Researcher: The target is a histidine-containing phosphotransfer protein from Pentapetalae.

Target sequence: MDALVAQLQMQFRDYTISLYQQGFLDDQFTELKKLQDDGSPDFVAEVLSLFFEDCVKLIGNMARALDQTGTVDFSQVGASVHQLKGSSSSVGAKRVKGLCVTFKEYCEAKNYEGCVRCLQQVDIEYKALKTKLQDMFNLEKQIIQAGGRVPQVDIN

Starting minibinder: SSSKALKVAVYAFIGFFGGADFEDDDDDEELLRRTLEYLRNNKDISFDELLQFLIDNAGTDEAKAIEERAQRRRSAGQGIFERIIKEL

Modeller: All structures and outcomes here are computed predictions, and none has been confirmed by experiment.

Researcher: The first trial is Arg69Lys, in binder helix 4, where the arginine hydrogen-bonds to target Gln83. What happens?

Modeller: Predicted affinity holds steady, so the starting design stays. Lysine only grazes target Asp54 and Gln83, suggesting that the hydrogen bond contributes little.

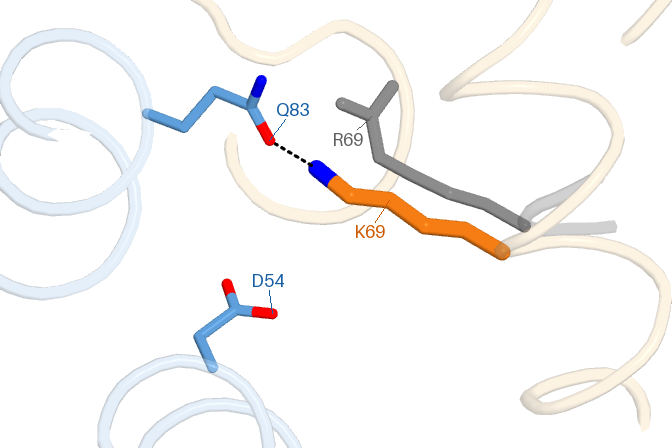
Arg69Lys near target Asp54 and Gln83, with the old side chain gray, the new one orange and target residues blue. Only one of the repeated predictions is pictured each time, with dashes for its possible hydrogen bonds; the text counts only contacts that most of the models share.

Researcher: What about Tyr11Gln, Asp24Glu and Arg83Trp together? Tyr11 rests on target Ser90, and Asp24 pairs with target Lys104. Arg83 lies against target Leu35 and Phe43, hydrogen-bonds to Leu35's backbone and forms a salt bridge with Asp37.

Modeller: Predicted affinity decreases sharply. No reliable binding pose emerges, so contacts cannot show which change is responsible.

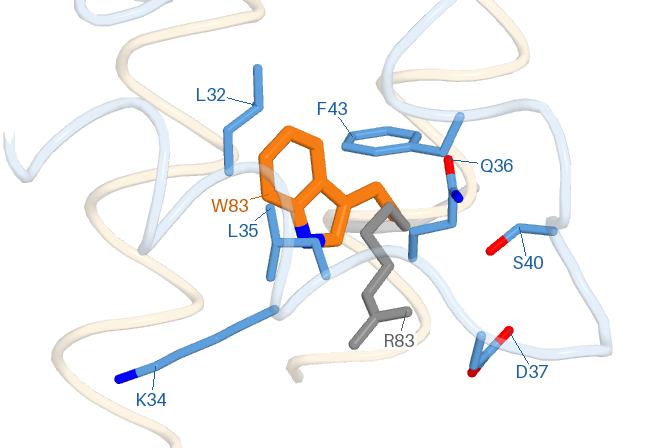
Arg83Trp laid onto the earlier pose, near target Leu35, Asp37 and Phe43.

Researcher: And Lys86Arg, in helix 4? The lysine forms a salt bridge with target Asp37.

Modeller: Predicted affinity is essentially unchanged. Arginine keeps the bridge, so either positive side chain seems to serve.

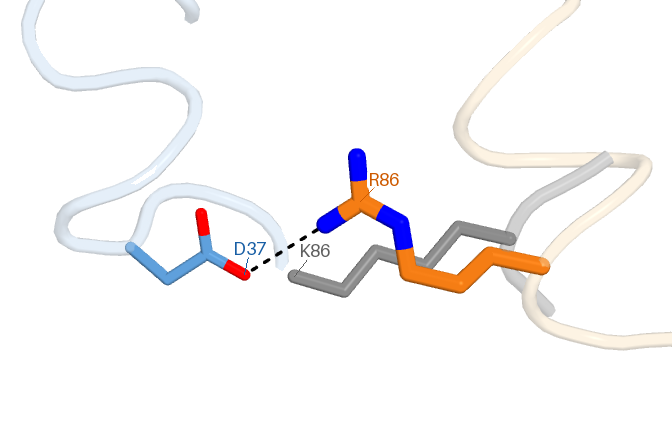
Lys86Arg beside target Asp37.

Researcher: Next come Asp25Asn, Ile80Lys and Glu87Gln. The old residues touch target His82, Val47 and, faintly, Leu35, respectively.

Modeller: There is a large decrease in predicted affinity, and the complex cannot be placed confidently. Putting lysine's charge against hydrophobic Val47 could be costly, but that change is not isolated.

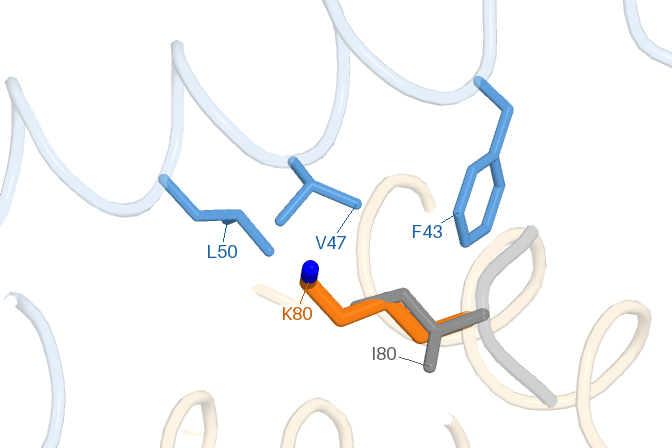
Ile80Lys laid onto the earlier pose, near target Phe43, Val47 and Leu50.

Researcher: Binder Arg72 lies against target Lys57, positive beside positive. What does Arg72Asp do?

Modeller: It leaves predicted affinity about level, and we keep the starting design. Aspartate hardly reaches Lys57, so relief from repulsion may be offset by lost packing.

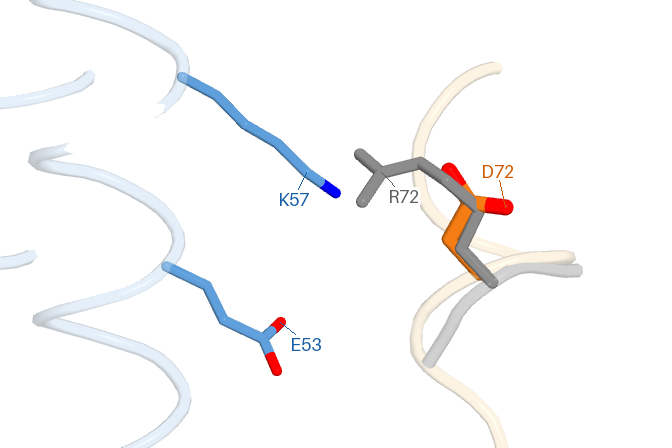
Arg72Asp near target Glu53 and Lys57.

Researcher: In helix 1, Val8 sits against target Glu31 and Leu35. How does Val8Thr fare?

Modeller: Predicted affinity increases, making this the best design so far. Threonine keeps those neighbours, while binder Asp21 loses contacts with target His82, Lys85 and Lys104. A hydroxyl may suit the polar edge beside Glu31, though the contacts do not explain the gain.

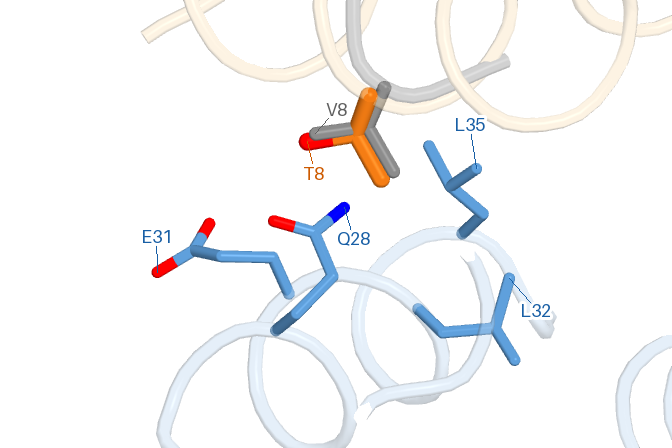
Val8Thr beside target Glu31 and Leu35.

Researcher: On that design, take Ala9Met, Phe16Met and Glu68Met. Ala9 brushes target Leu35, and Glu68 has no lasting partner. Phe16 nestles among target Val47, Leu50, Phe51, Ser87 and Val91.

Modeller: Predicted affinity decreases. The pose shifts, and although Met9 leans on Leu35, Met16 retains only Leu50. Poorer filling of that largely hydrophobic patch may contribute.

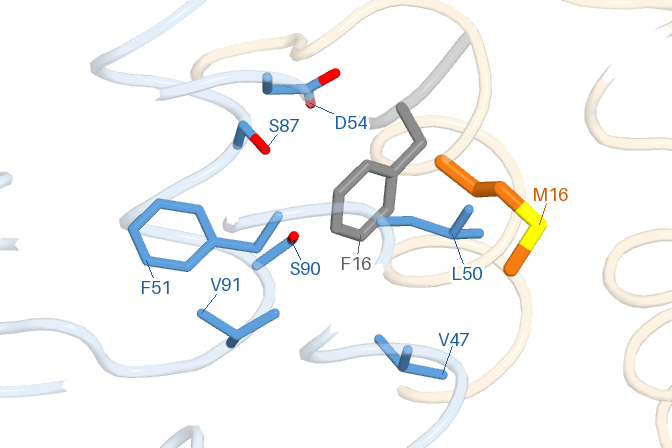
Phe16Met near target Val47, Leu50, Phe51 and Ser87.

Researcher: What about Ala12Val, in helix 1? The alanine just skims target Ser90.

Modeller: Predicted affinity increases, and Val12 joins Thr8 in the best design so far. Valine reaches target Val47, probably filling hydrophobic space that alanine leaves empty.

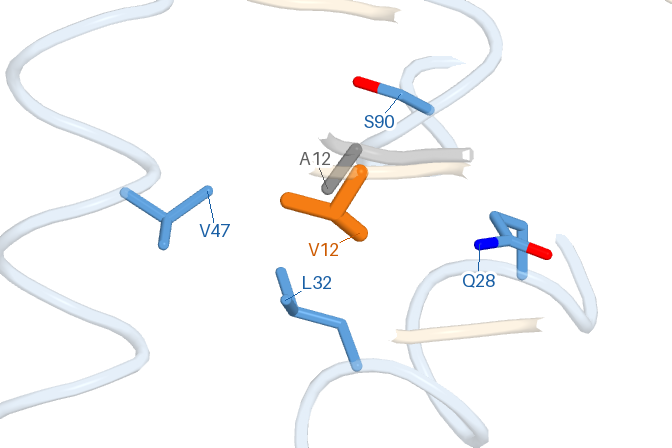
Ala12Val near target Val47 and Ser90.

Researcher: Now Val12His, Glu23Tyr and Arg83Thr. Val12 touches target Val47, loop residue Glu23 has no stable contact here, and Arg83 engages target Leu35 and Asp37.

Modeller: Predicted affinity decreases steeply. In a shifted pose, His12 meets target Leu32, Leu35 and Ser90. Tyr23 touches target Gly86 and Ser87 and makes a backbone hydrogen bond with His82, while Thr83 scarcely reaches Leu35. The new contacts apparently cannot replace the packing lost at binder positions 12 and 83.

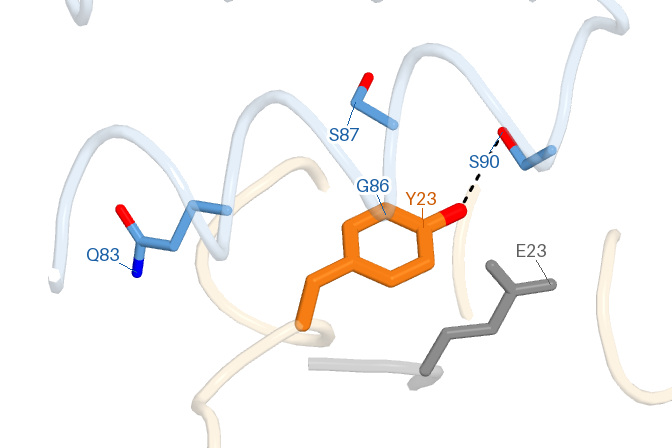
Glu23Tyr near target Gly86 and Ser87, with the old binder laid onto the new pose.

Researcher: And Val12Arg, Asp24Glu and Arg69Met? Val12 contacts target Val47, Asp24 now lacks a regular partner, and Arg69 grazes target Gln83.

Modeller: The decrease in predicted affinity is large, with no dependable pose. A long, charged residue in valine's hydrophobic space is a plausible cause, though the other changes may contribute.

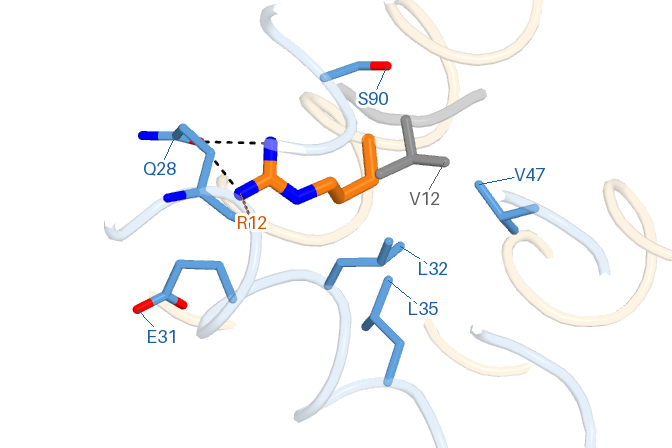
Val12Arg near target Leu32, Leu35, Val47 and Ser90.

Researcher: Consider Arg73His, Ala76Leu and Ile80Leu, all in helix 4. Arg73 lies along target Leu50, hydrogen-bonds to its backbone and pairs with Glu53 and Asp54. Ala76 touches target Leu50, and Ile80 touches Phe43 and Val47.

Modeller: Predicted affinity stays much the same, so none is kept. His73 retains Leu50 and hydrogen-bonds to Asp54, Leu76 adds target Glu46, and Leu80 keeps only Phe43. Gains and losses may cancel.

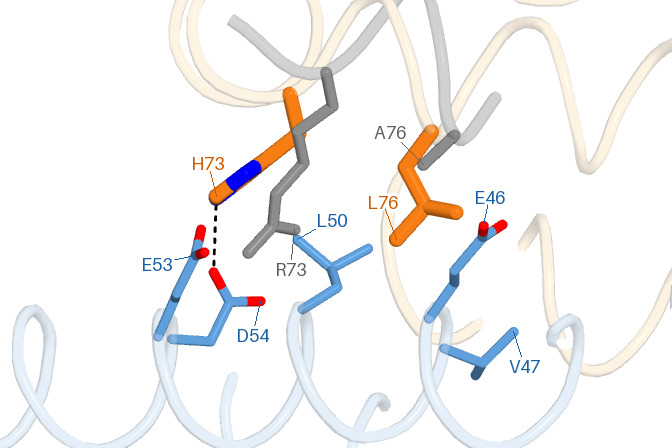
Arg73His and Ala76Leu near target Glu46, Leu50, Glu53 and Asp54.

Researcher: What does Arg83Trp do alone? The arginine holds target Leu35 through packing and a backbone hydrogen bond, and pairs with Asp37.

Modeller: Predicted affinity decreases greatly. Tryptophan touches target Leu35 and Phe43, but the polar links vanish, the pose shifts, and binder Arg73 loses its hydrogen bond to target Leu50. The rigid ring may be too bulky here.

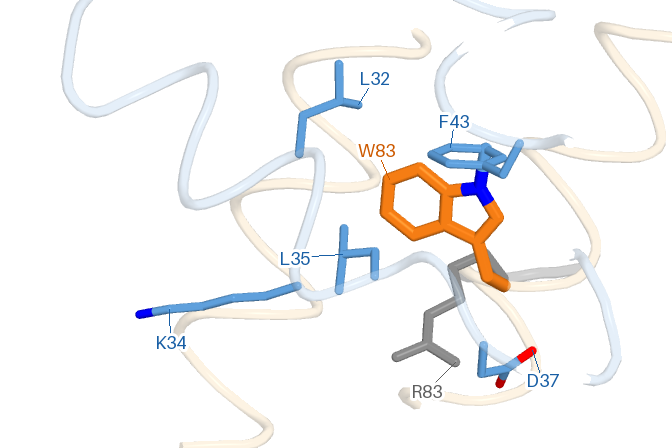
Arg83Trp near target Leu35, Asp37 and Phe43.

Researcher: Next are Val12Gln, Phe16Val and Arg72Ser. Val12 meets target Val47, Phe16 fills the patch around target Leu50 and Phe51, and Arg72 pairs with target Glu53 near Lys57.

Modeller: Together they decrease predicted affinity. The binder shifts, with Gln12 touching target Leu32, Leu35 and Ser90 and hydrogen-bonding to Ser90's backbone. Val16 keeps only Leu50, and Ser72 has no steady partner. Weaker hydrophobic anchoring of helix 1 is a likely contributor.

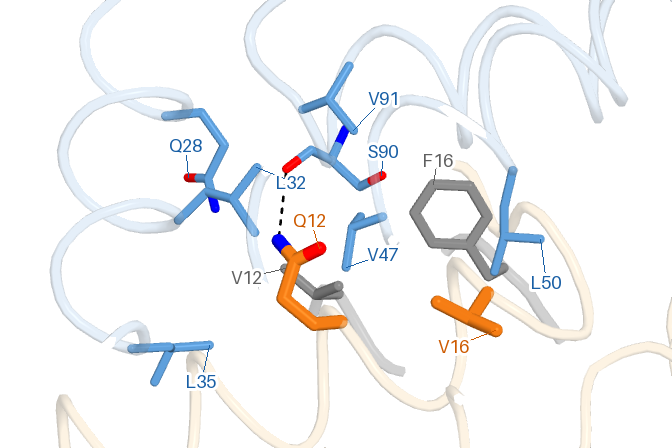
Phe16Val and Val12Gln near target Leu35, Val47, Leu50 and Ser90.

Researcher: How about Tyr11Phe, Val12Asp and Lys86Arg? Tyr11 now touches target Gln28, Ser89 and Ser90, hydrogen-bonding to Ser89. Val12 contacts target Val47, and Lys86 pairs with Asp37.

Modeller: Predicted affinity decreases by a wide margin. Phe11 loses Ser89, Asp12 makes only glancing contacts, and Arg86 keeps its bridge. Lys86Arg is neutral alone in the earlier trial, so suspicion falls on the missing hydroxyl or the charge at position 12.

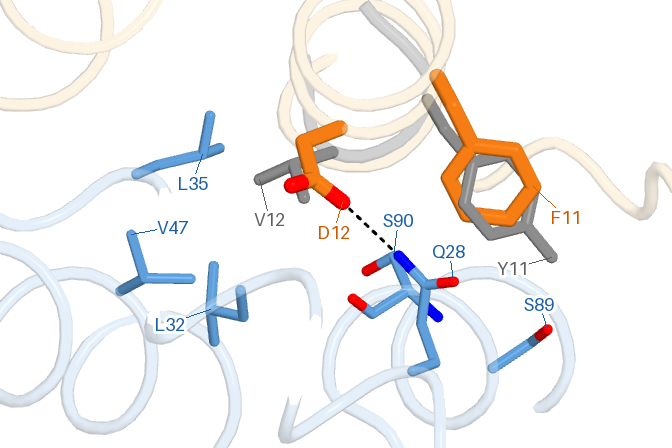
Tyr11Phe and Val12Asp near target Gln28, Val47, Ser89 and Ser90.

Researcher: And Ala5Lys, Tyr11Leu and Arg83Tyr? Ala5 brushes target Leu35, Tyr11 hydrogen-bonds to target Ser89 beside Gln28 and Ser90, and Arg83 holds target Leu35 and Asp37.

Modeller: This brings a sharp decrease in predicted affinity. Lys5 rests on Leu35, but Leu11 only skims Gln28 and Ser90. Tyr83 trades arginine's partners for target Phe43 and a hydrogen bond to Ser40. Losing Tyr11 or placing a ring at 83 could each be costly.

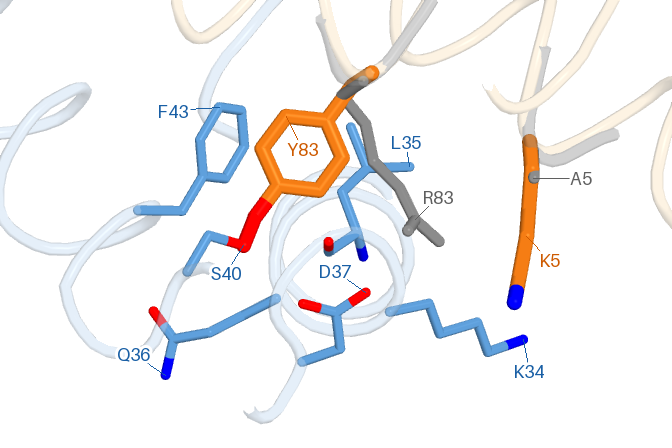
Arg83Tyr and Ala5Lys near target Leu35, Ser40 and Phe43.

Researcher: Now Lys7Arg, Phe16Leu and Arg83Met. Lys7 has no steady contact, Phe16 sits among target Val47, Leu50, Phe51, Ser87 and Val91, and Arg83 engages target Leu35 and Asp37.

Modeller: Predicted affinity increases, and all three enter the best design so far. Arg7 stays free, Leu16 touches Leu50 and Ser87, and Met83 lies against target Leu35 and Phe43. Binder Arg69 gains a salt bridge with target Asp54. Flexible methionine may fit where rings do not, but no single change can take the credit.

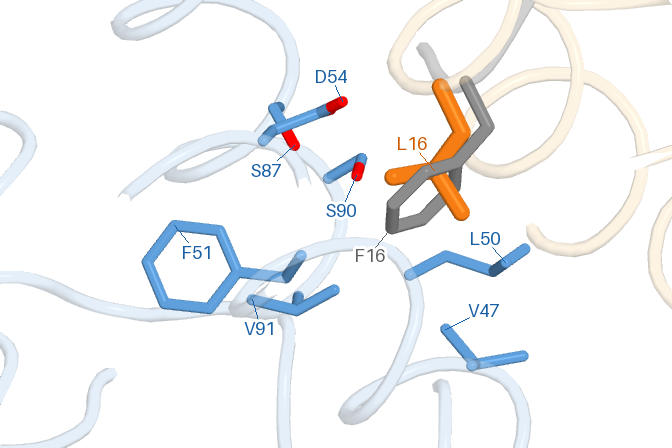
Phe16Leu near target Leu50, Phe51 and Ser87.

Researcher: From there, what does Arg73Lys do? The arginine lies along target Leu50, bonds to its backbone and pairs with Glu53 and Asp54.

Modeller: Predicted affinity decreases. Lysine keeps the Leu50 packing and Asp54 bridge but loses Glu53 and the backbone bond, and binder Val12 leaves target Val47. Arginine's broad tip probably serves several partners more easily.

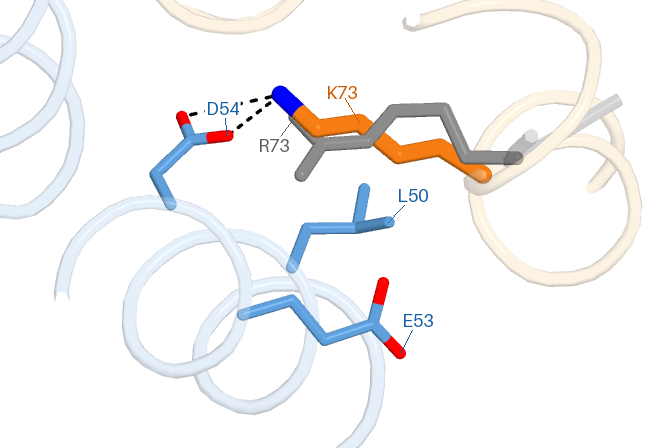
Arg73Lys beside target Leu50, Glu53 and Asp54.

Researcher: What if Arg73Lys comes with Phe22Pro and Asp61Glu? Arg73 has those same partners, while Phe22 and Asp61 have no consistent target contact.

Modeller: Predicted affinity is about equal to that of the best design so far, which stays. Lys73 again holds Leu50 and Asp54, and Pro22 and Glu61 remain unengaged. Binder Tyr11 gains packing against target Ser89, but the contacts do not clearly explain why lysine's penalty disappears.

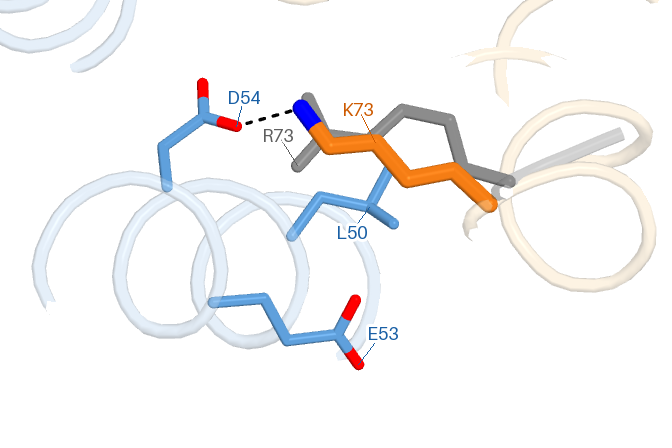
Arg73Lys, from the combined trial, beside target Leu50, Glu53 and Asp54.

Researcher: Which design is best overall?

Modeller: The one carrying Lys7Arg, Val8Thr, Ala12Val, Phe16Leu and Arg83Met. Its modelled interface is confident, and its predicted affinity is far above the starting design's.

Final sequence: SSSKALRTAVYVFIGLFGGADFEDDDDDEELLRRTLEYLRNNKDISFDELLQFLIDNAGTDEAKAIEERAQRRRSAGQGIFEMIIKEL

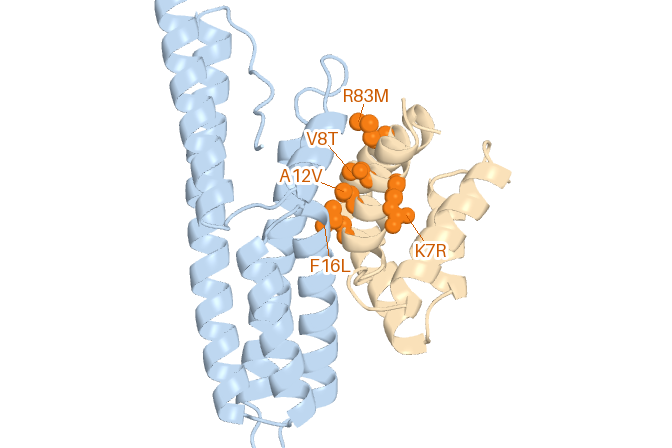
The final complex, with the target pale blue, the binder pale orange and side chains that differ from the start as orange spheres.

Researcher: What does this target want from a binder?

Modeller: The predictions favor moderately sized hydrophobic side chains from helices 1 and 4 against target Leu35, Phe43, Val47 and Leu50. Binder Val12 and Ile80 meet Val47, Leu16 and Ala76 meet Leu50, and Met83 covers Leu35 and Phe43, although Leu16 and Met83 are supported only jointly.

Around that core they favor polar partners: binder Thr8 beside target Glu31, Tyr11 hydrogen-bonding to Ser89, arginine at 73 facing Glu53 and Asp54, and a positive residue at 86 for Asp37. Binder positions 69 and 72 tolerate the single changes tried.

The clearest thing to avoid is tryptophan at 83. On evidence from combined changes only, the predictions also disfavor polar or charged residues at 12, lysine at 80, methionine or valine at 16, tyrosine or threonine at 83, and replacing Tyr11.